Q: How does a nanobody grip a surface where strands and loops mix acidic, basic and hydrophobic side chains? Covering polar groups costs them their water, so they need partners in return. The target is a DUF2188 domain-containing protein from Brevundimonas.

Target sequence: MEKITVAVLRTQGGWRVMKDDRQIGEYDFRVDAEDAGLKLTRHNHLSGRDVELLVQTDGSHDVTPLRGWETVH

Starting nanobody: QLQLVESGGGLVQAGGSMRLSCAASGTISDYFVGWHRQAPGKQRELVAKIYRNFTSMDDSVKGRFTISRDNTKNTVYLQMNSLKVEDTAVYYCAATDINDPSGQYWGQGTQVTVSS

Predicted starting complex, target first:
């Protein structure tokens, strides 16, 4: 089963949420992008998909897993 | 206009190792790159992916395959260890520019045949 990667990425003018290589949305603020990413990750998990949420680290091109999304509202 | 060329495939005995390469015609450091495979009579499936510092493997190859990237060579690798007959397939790399995700590029594929 293919694992889904949800990524919250910084852009020049804000933040972007990606589902693998597809853009899901753009946001002005990190907290809004993270909320959207969390909701998308939980939705796919509840639909039976293997999924992970990644967030871009401040001041870096790197991404890191965001943990605890399974327990957030 | 990004071109991808896979190489490194061939015939290998079960339990053996093989390394595939996906050479890009330009910079792919900020591309989402995936290795896909298609066995005879089966649908193409994503087996490994890499984006920046993140990598992920499908459950069927976890612990046996490793994906990596050398940005100085614009090349993505798939190291395949403990190969099984069921890994026999044509392997394709695909790359998507995250900054323009409408563009996706595919190589022509490289055959991997695992014999018992």
């Amino acid at each position: 089963m293919e694992k889904i990667t949800v990524a919250v990425l910084r852009t020049q003018g804000g933040w972007r949420v990606m589902k693998d290589d597809r853009q899901i949305g753009e946001y002005d603020f990190r907290v809004d992008a993270e909320d959207a990413g969390l909701k998308l990750t939980r939705h796919n998990h509840l639909s039976g998909r293997d999924v992970e949420l990644l967030v871009q680290t401040d001041g870096s091109h790197d991404v890191t897993p965001l943990r605890g999304w399974e327990t957030v509202h | 206009q990004l071109q991808l060329v896979e190489s490194g495939g061939g015939l290998v005995q079960a339990g053996g190792s093989m390394r595939l390469s996906c050479a890009a015609s330009g910079t792919i450091s900020d591309y989402f790159v995936g290795w896909h495979r298609q066995a005879p009579g089966k649908q193409r499936e994503l087996v490994a992916k890499i984006y920046r510092n993140f990598t992920s493997m499908d459950d069927s190859v976890k612990g046996r395959f490793t994906i990596s990237r050398d940005n100085t060579k614009n090349t993505v690798y798939l190291q395949m260890n403990s190969l099984k007959v069921e890994d026999t397939a044509v392997y394709y790399c695909a790359a998507t520019d995250i900054n323009d995700p409408s563009g996706q590029y595919w190589g022509q594929g490289t055959q991997v045949t695992v014999s018992s």

A: Each round tests one nanobody mutation against the parent, the best design so far. All the structures and outcomes are computed, and none has been checked in a laboratory.

Q: What does Thr96→Asn do in CDR3?

A: The modelled interaction gets weaker. Threonine both hydrogen-bonds to target Asp21 and rests against it. Asparagine can also donate a bond, so shape may be the issue, but the variant has no reliable pose to show this.

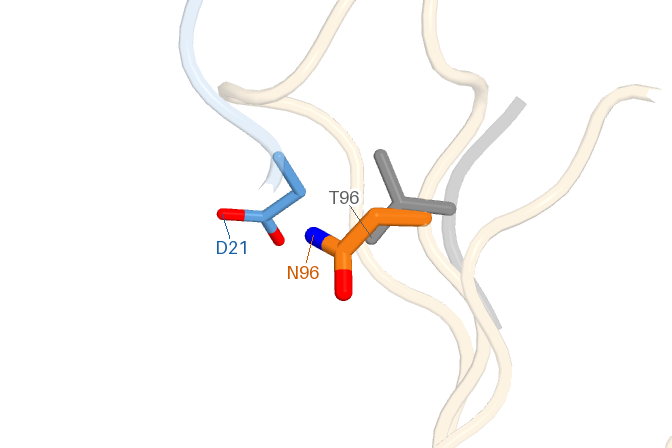
Thr96→Asn beside target Asp21, with the old side chain gray, the new one orange and target residues blue. Each close-up shows one of several predicted models, with close polar atoms joined by dashes; the text goes by what most predictions agree on, which may be fewer bonds.

Q: And Gln104→Leu, in the same loop?

A: This also weakens the predicted interaction. Glutamine hydrogen-bonds to target Asp21, which leucine's hydrocarbon side chain cannot do. That is a plausible cause, though the variant's placement is uncertain.

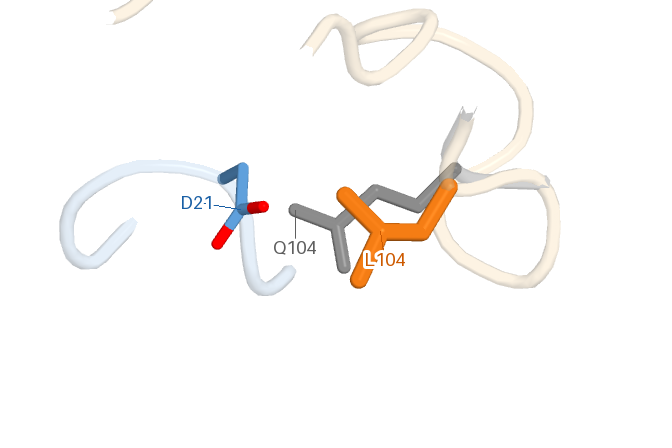
Gln104→Leu beside target Asp21.

Q: What about Asn53→Ser in CDR2?

A: Predicted binding drops. Asparagine lies against target Asp62 and bonds to the backbone of target Val63. Serine may be too short to do both, but no dependable pose emerges.

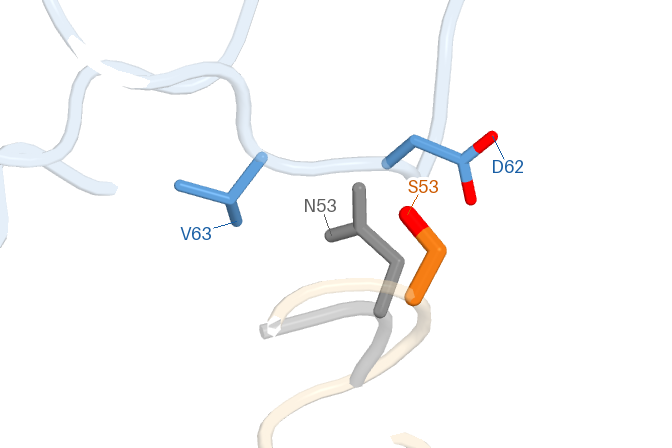
Asn53→Ser with target Asp62 and Val63.

Q: How does Asp58→His fare, further along CDR2?

A: It gives a weaker modelled interaction. Aspartate hydrogen-bonds to the backbone of target Met1. A bulkier ring might not reproduce that geometry, although where histidine sits is unresolved.

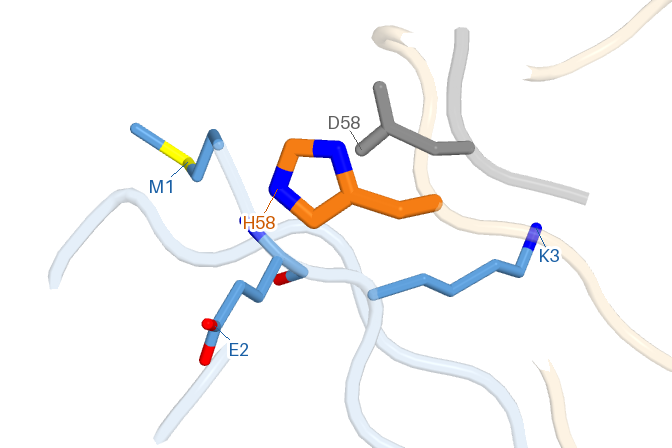
Asp58→His with target Met1, Glu2 and Lys3.

Q: What happens with Phe32→Arg in CDR1?

A: The modelled interaction gets much weaker. Phenylalanine lies against target Asp20 and Asp21. Arginine looks like a natural partner for those acids, yet the variant cannot be placed reliably. The ring's fit may matter more than charge.

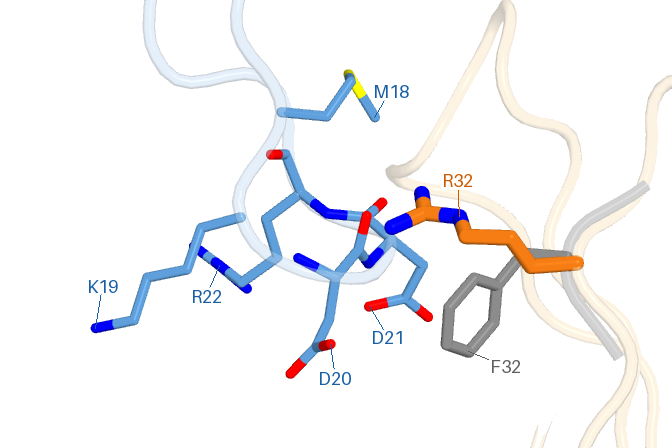
Phe32→Arg with the target stretch from Met18 to Arg22.

Q: And Gln104→Arg in CDR3?

A: The modelled interaction gets stronger, and this variant becomes the parent. The hydrogen bond to target Asp21 becomes a salt bridge. Arginine still offers hydrogen-bond donors, and its added positive charge probably explains the gain.

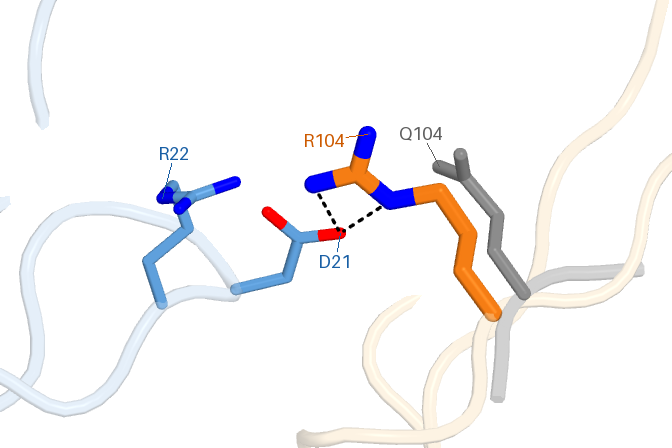
Gln104→Arg with target Asp21 and Arg22.

Q: What does Phe54→Tyr do in CDR2?

A: It strengthens predicted binding and is carried forward. The ring keeps its contacts with target Thr5, Glu52 and Leu54 and adds a hydrogen bond to Thr5. The hydroxyl seems to supply a polar partner without sacrificing packing.

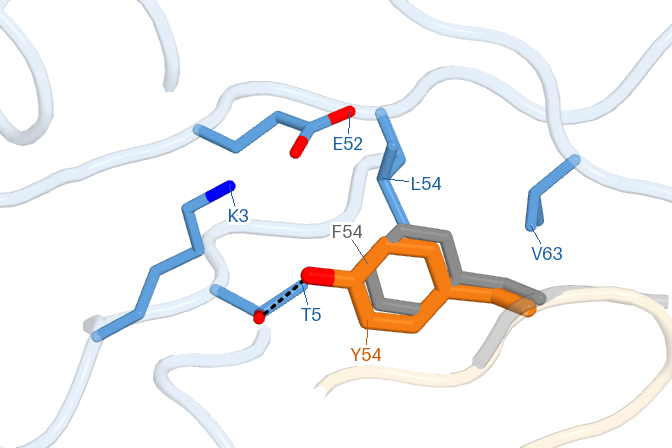
Phe54→Tyr among target residues including Thr5, Glu52 and Leu54.

Q: How about Ser56→Gly, also in CDR2?

A: Predicted binding falls sharply, and no trustworthy pose remains. Serine only grazes target Lys3 in the parent, so the contacts explain little. Glycine might make the backbone too flexible.

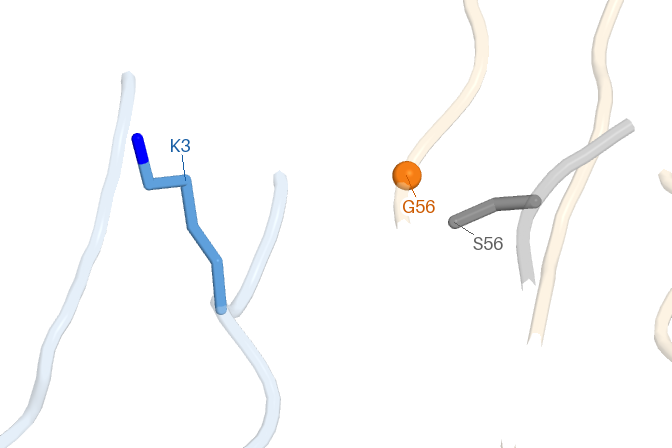
Ser56→Gly near target Lys3.

Q: And a larger residue there, Ser56→Tyr?

A: Again the modelled interaction is far weaker. Serine's light touch on target Lys3 gives way to an uncertain placement. Taken with glycine, this suggests that the position needs a side chain but has little room.

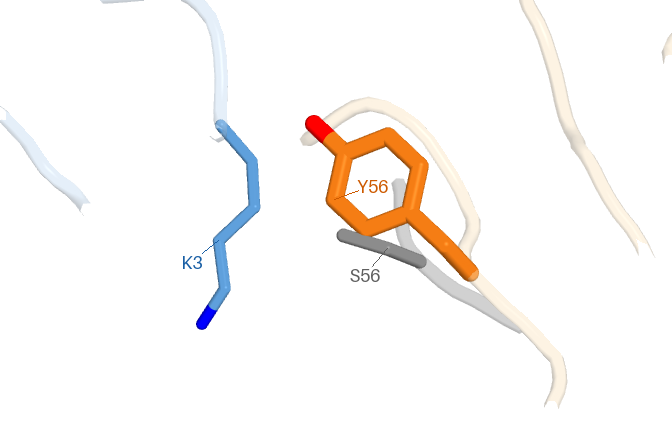
Ser56→Tyr near target Lys3.

Q: What comes of Arg104→Ile in CDR3?

A: The predicted interaction weakens. Isoleucine removes a positive charge near target Arg22, but it loses the salt bridge and scarcely reaches target Asp21. Binder Thr96 also loses its bond to that aspartate. A new bond from binder Arg52 to target His61 apparently cannot compensate.

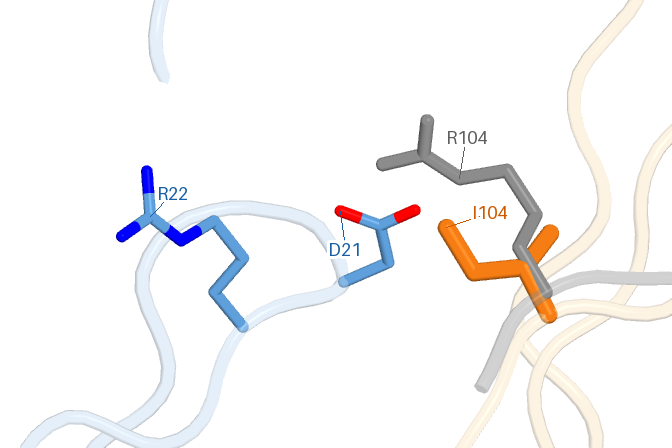
Arg104→Ile with target Asp21 and Arg22.

Q: What about Asp58→Leu in CDR2?

A: Modelled binding is weaker than the parent's. Leucine rests against target Met1 and Glu2 but loses aspartate's hydrogen bonds to their backbone, a likely cost. Elsewhere, binder Arg52 gains a bond to target His61, while binder Tyr54 loses its bond to target Thr5 and binder Pro101 leaves target Met18.

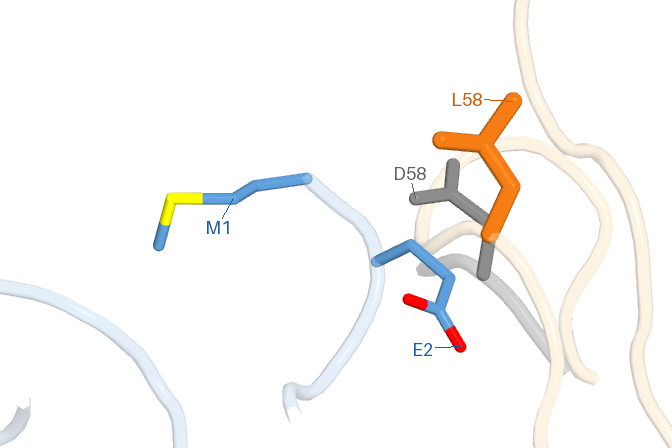
Asp58→Leu with target Met1 and Glu2.

Q: How does Phe32→Lys fare in CDR1?

A: It greatly weakens the modelled interaction. The ring that covers target Asp20 and Asp21 is gone, and the pose is unreliable. As with arginine, a flexible positive chain seems a poor substitute for a flat surface.

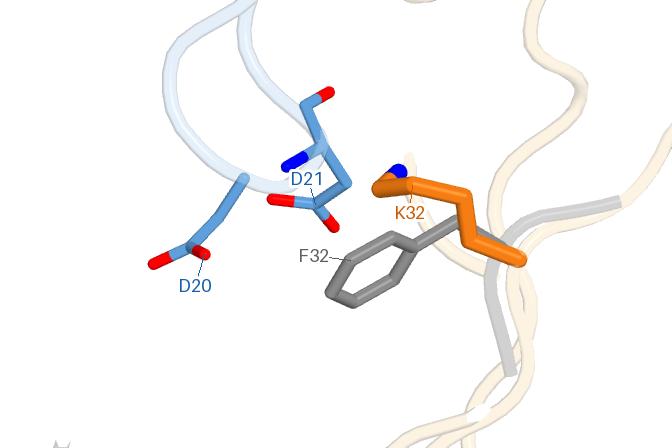
Phe32→Lys with target Asp20 and Asp21.

Q: And Ile98→Leu in CDR3?

A: The modelled interaction gets much stronger, making this the new parent. Both residues bond to target Arg16 through their own backbone. Binder Pro101 now lies against that arginine and binder Arg52 gains a bond to target His61, while binder Tyr51 leaves target Leu9. Moving the side-chain branch may let the loop settle better, though the contacts do not clearly explain so large a gain.

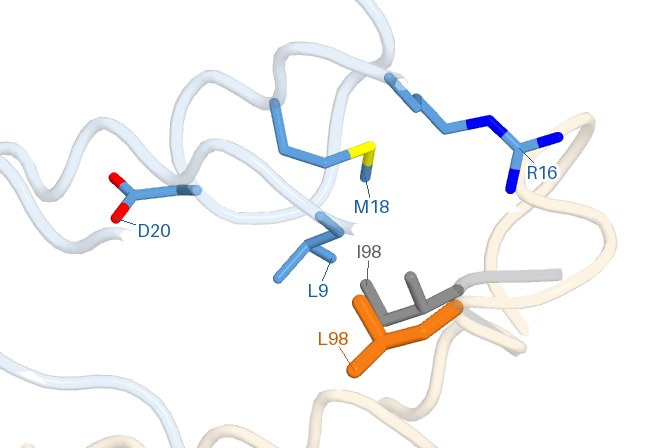
Ile98→Leu with target Leu9, Arg16, Met18 and Asp20.

Q: What does Asn53→Tyr do in CDR2?

A: Much of the predicted strength is lost. Tyrosine only brushes target Asp62 and drops the bond to the target Val63 backbone. Binder Lys49, Arg52 and Tyr54 each lose a contact too, with target Glu2, Gln56 and Thr5 respectively. Since serine also fares worse, asparagine's size and amide both appear to fit.

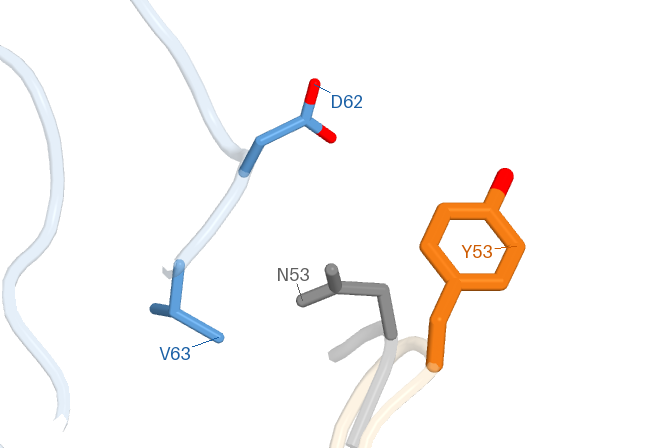
Asn53→Tyr with target Asp62 and Val63.

Q: What about Asp30→Gln in CDR1?

A: The result is a far weaker modelled interaction. Aspartate hydrogen-bonds to target His61, whereas the longer, neutral glutamine hardly meets it. Binder Arg52 also loses a bond to that histidine, suggesting that the two contacts support each other. New packing against target Thr5 and Leu9 does not offset the loss.

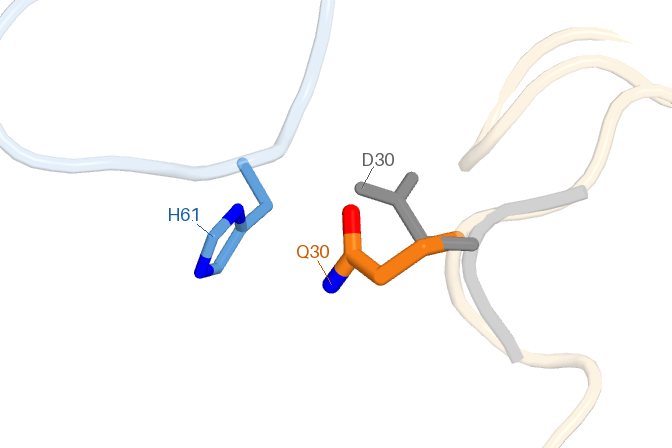
Asp30→Gln beside target His61.

Q: And Asn99→Asp in CDR3?

A: Predicted binding weakens greatly. Either residue only skims target Arg16, so the new charge gains no salt bridge. Binder Tyr51 and Leu98 even add packing on target Leu9, which leaves the result unexplained by the contacts.

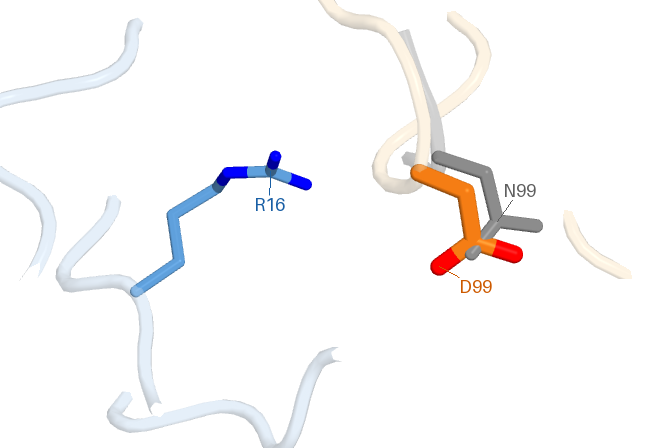
Asn99→Asp near target Arg16.

Q: How does Tyr51→His fare in CDR2?

A: The modelled interaction becomes much weaker. Tyrosine lightly touches target Thr5, Ala7 and Leu54, while histidine settles against target Leu9. Binder Tyr54 loses its bond to target Thr5, so the larger ring may help position its neighbours.

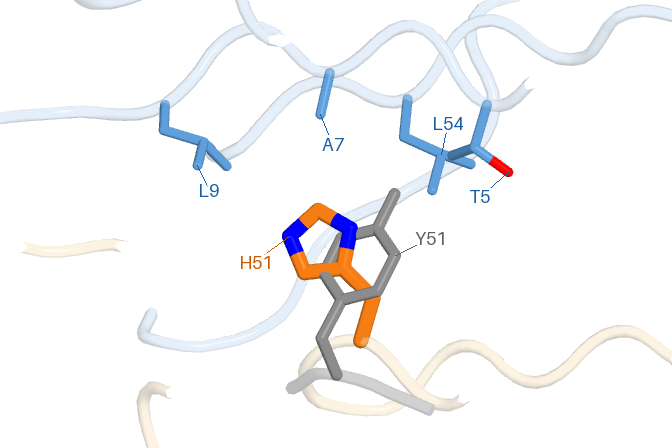
Tyr51→His with target Thr5, Ala7, Leu9 and Leu54.

Q: What happens with Arg104→Asn in CDR3?

A: There is a large drop in predicted binding, and the pose shifts. The salt bridge to target Asp21 disappears, and asparagine, short and neutral, finds no lasting partner. Binder Thr96 and Tyr54 lose their hydrogen bonds, and binder Pro101 leaves target Arg16. Arginine may therefore help anchor the whole arrangement.

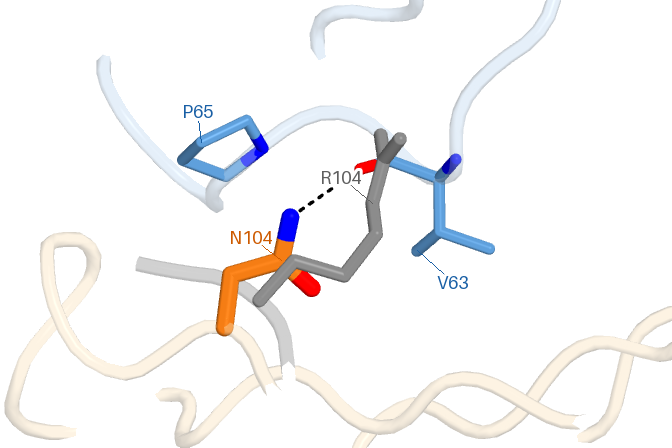
Arg104→Asn with target Val63 and Pro65, the old binder laid onto the new pose.

Q: Which design comes out best overall?

A: The one carrying Phe54→Tyr + Ile98→Leu + Gln104→Arg. Its modelled interaction is far stronger than the starting nanobody's, and its interface is predicted with confidence.

Its sequence: QLQLVESGGGLVQAGGSMRLSCAASGTISDYFVGWHRQAPGKQRELVAKIYRNYTSMDDSVKGRFTISRDNTKNTVYLQMNSLKVEDTAVYYCAATDLNDPSGRYWGQGTQVTVSS

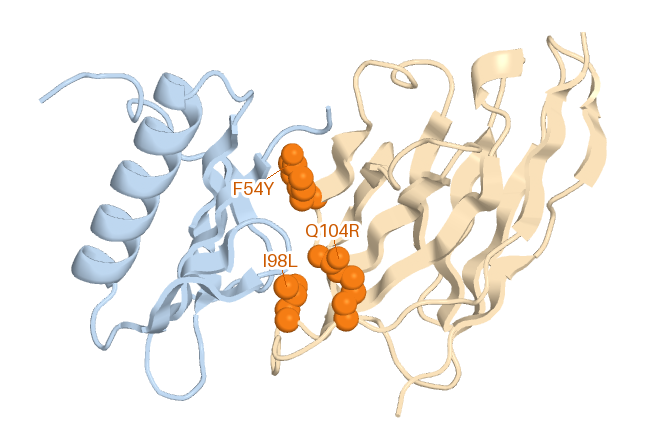
The final complex, with the target pale blue, the binder pale orange and side chains that differ from the start as orange spheres.

Q: So what does this target want from a binder?

A: Around target Asp20 and Asp21, the predictions favor a binder with an aromatic ring at 32, threonine's hydroxyl at 96 and arginine's long, positive reach at 104. Binder Lys49 also forms salt bridges with target Glu2 and Asp20, though no round tests it.

Against the target's strands, they favor binder Tyr54, which both packs and hydrogen-bonds, and Leu98 over isoleucine. At the target's loops, they favor closely fitted polar groups: binder Asp30 and the untested Arg52 at target His61, binder Asn53 at the backbone of target Val63, and binder Asp58 at the target's N-terminus.

They disfavor a flexible positive chain at binder position 32, and hydrocarbon in place of the polar contacts at 58 and 104. They also favor keeping binder Tyr51, Ser56 and Asn99, where contacts look slight when tested but every replacement tried carries a large predicted cost.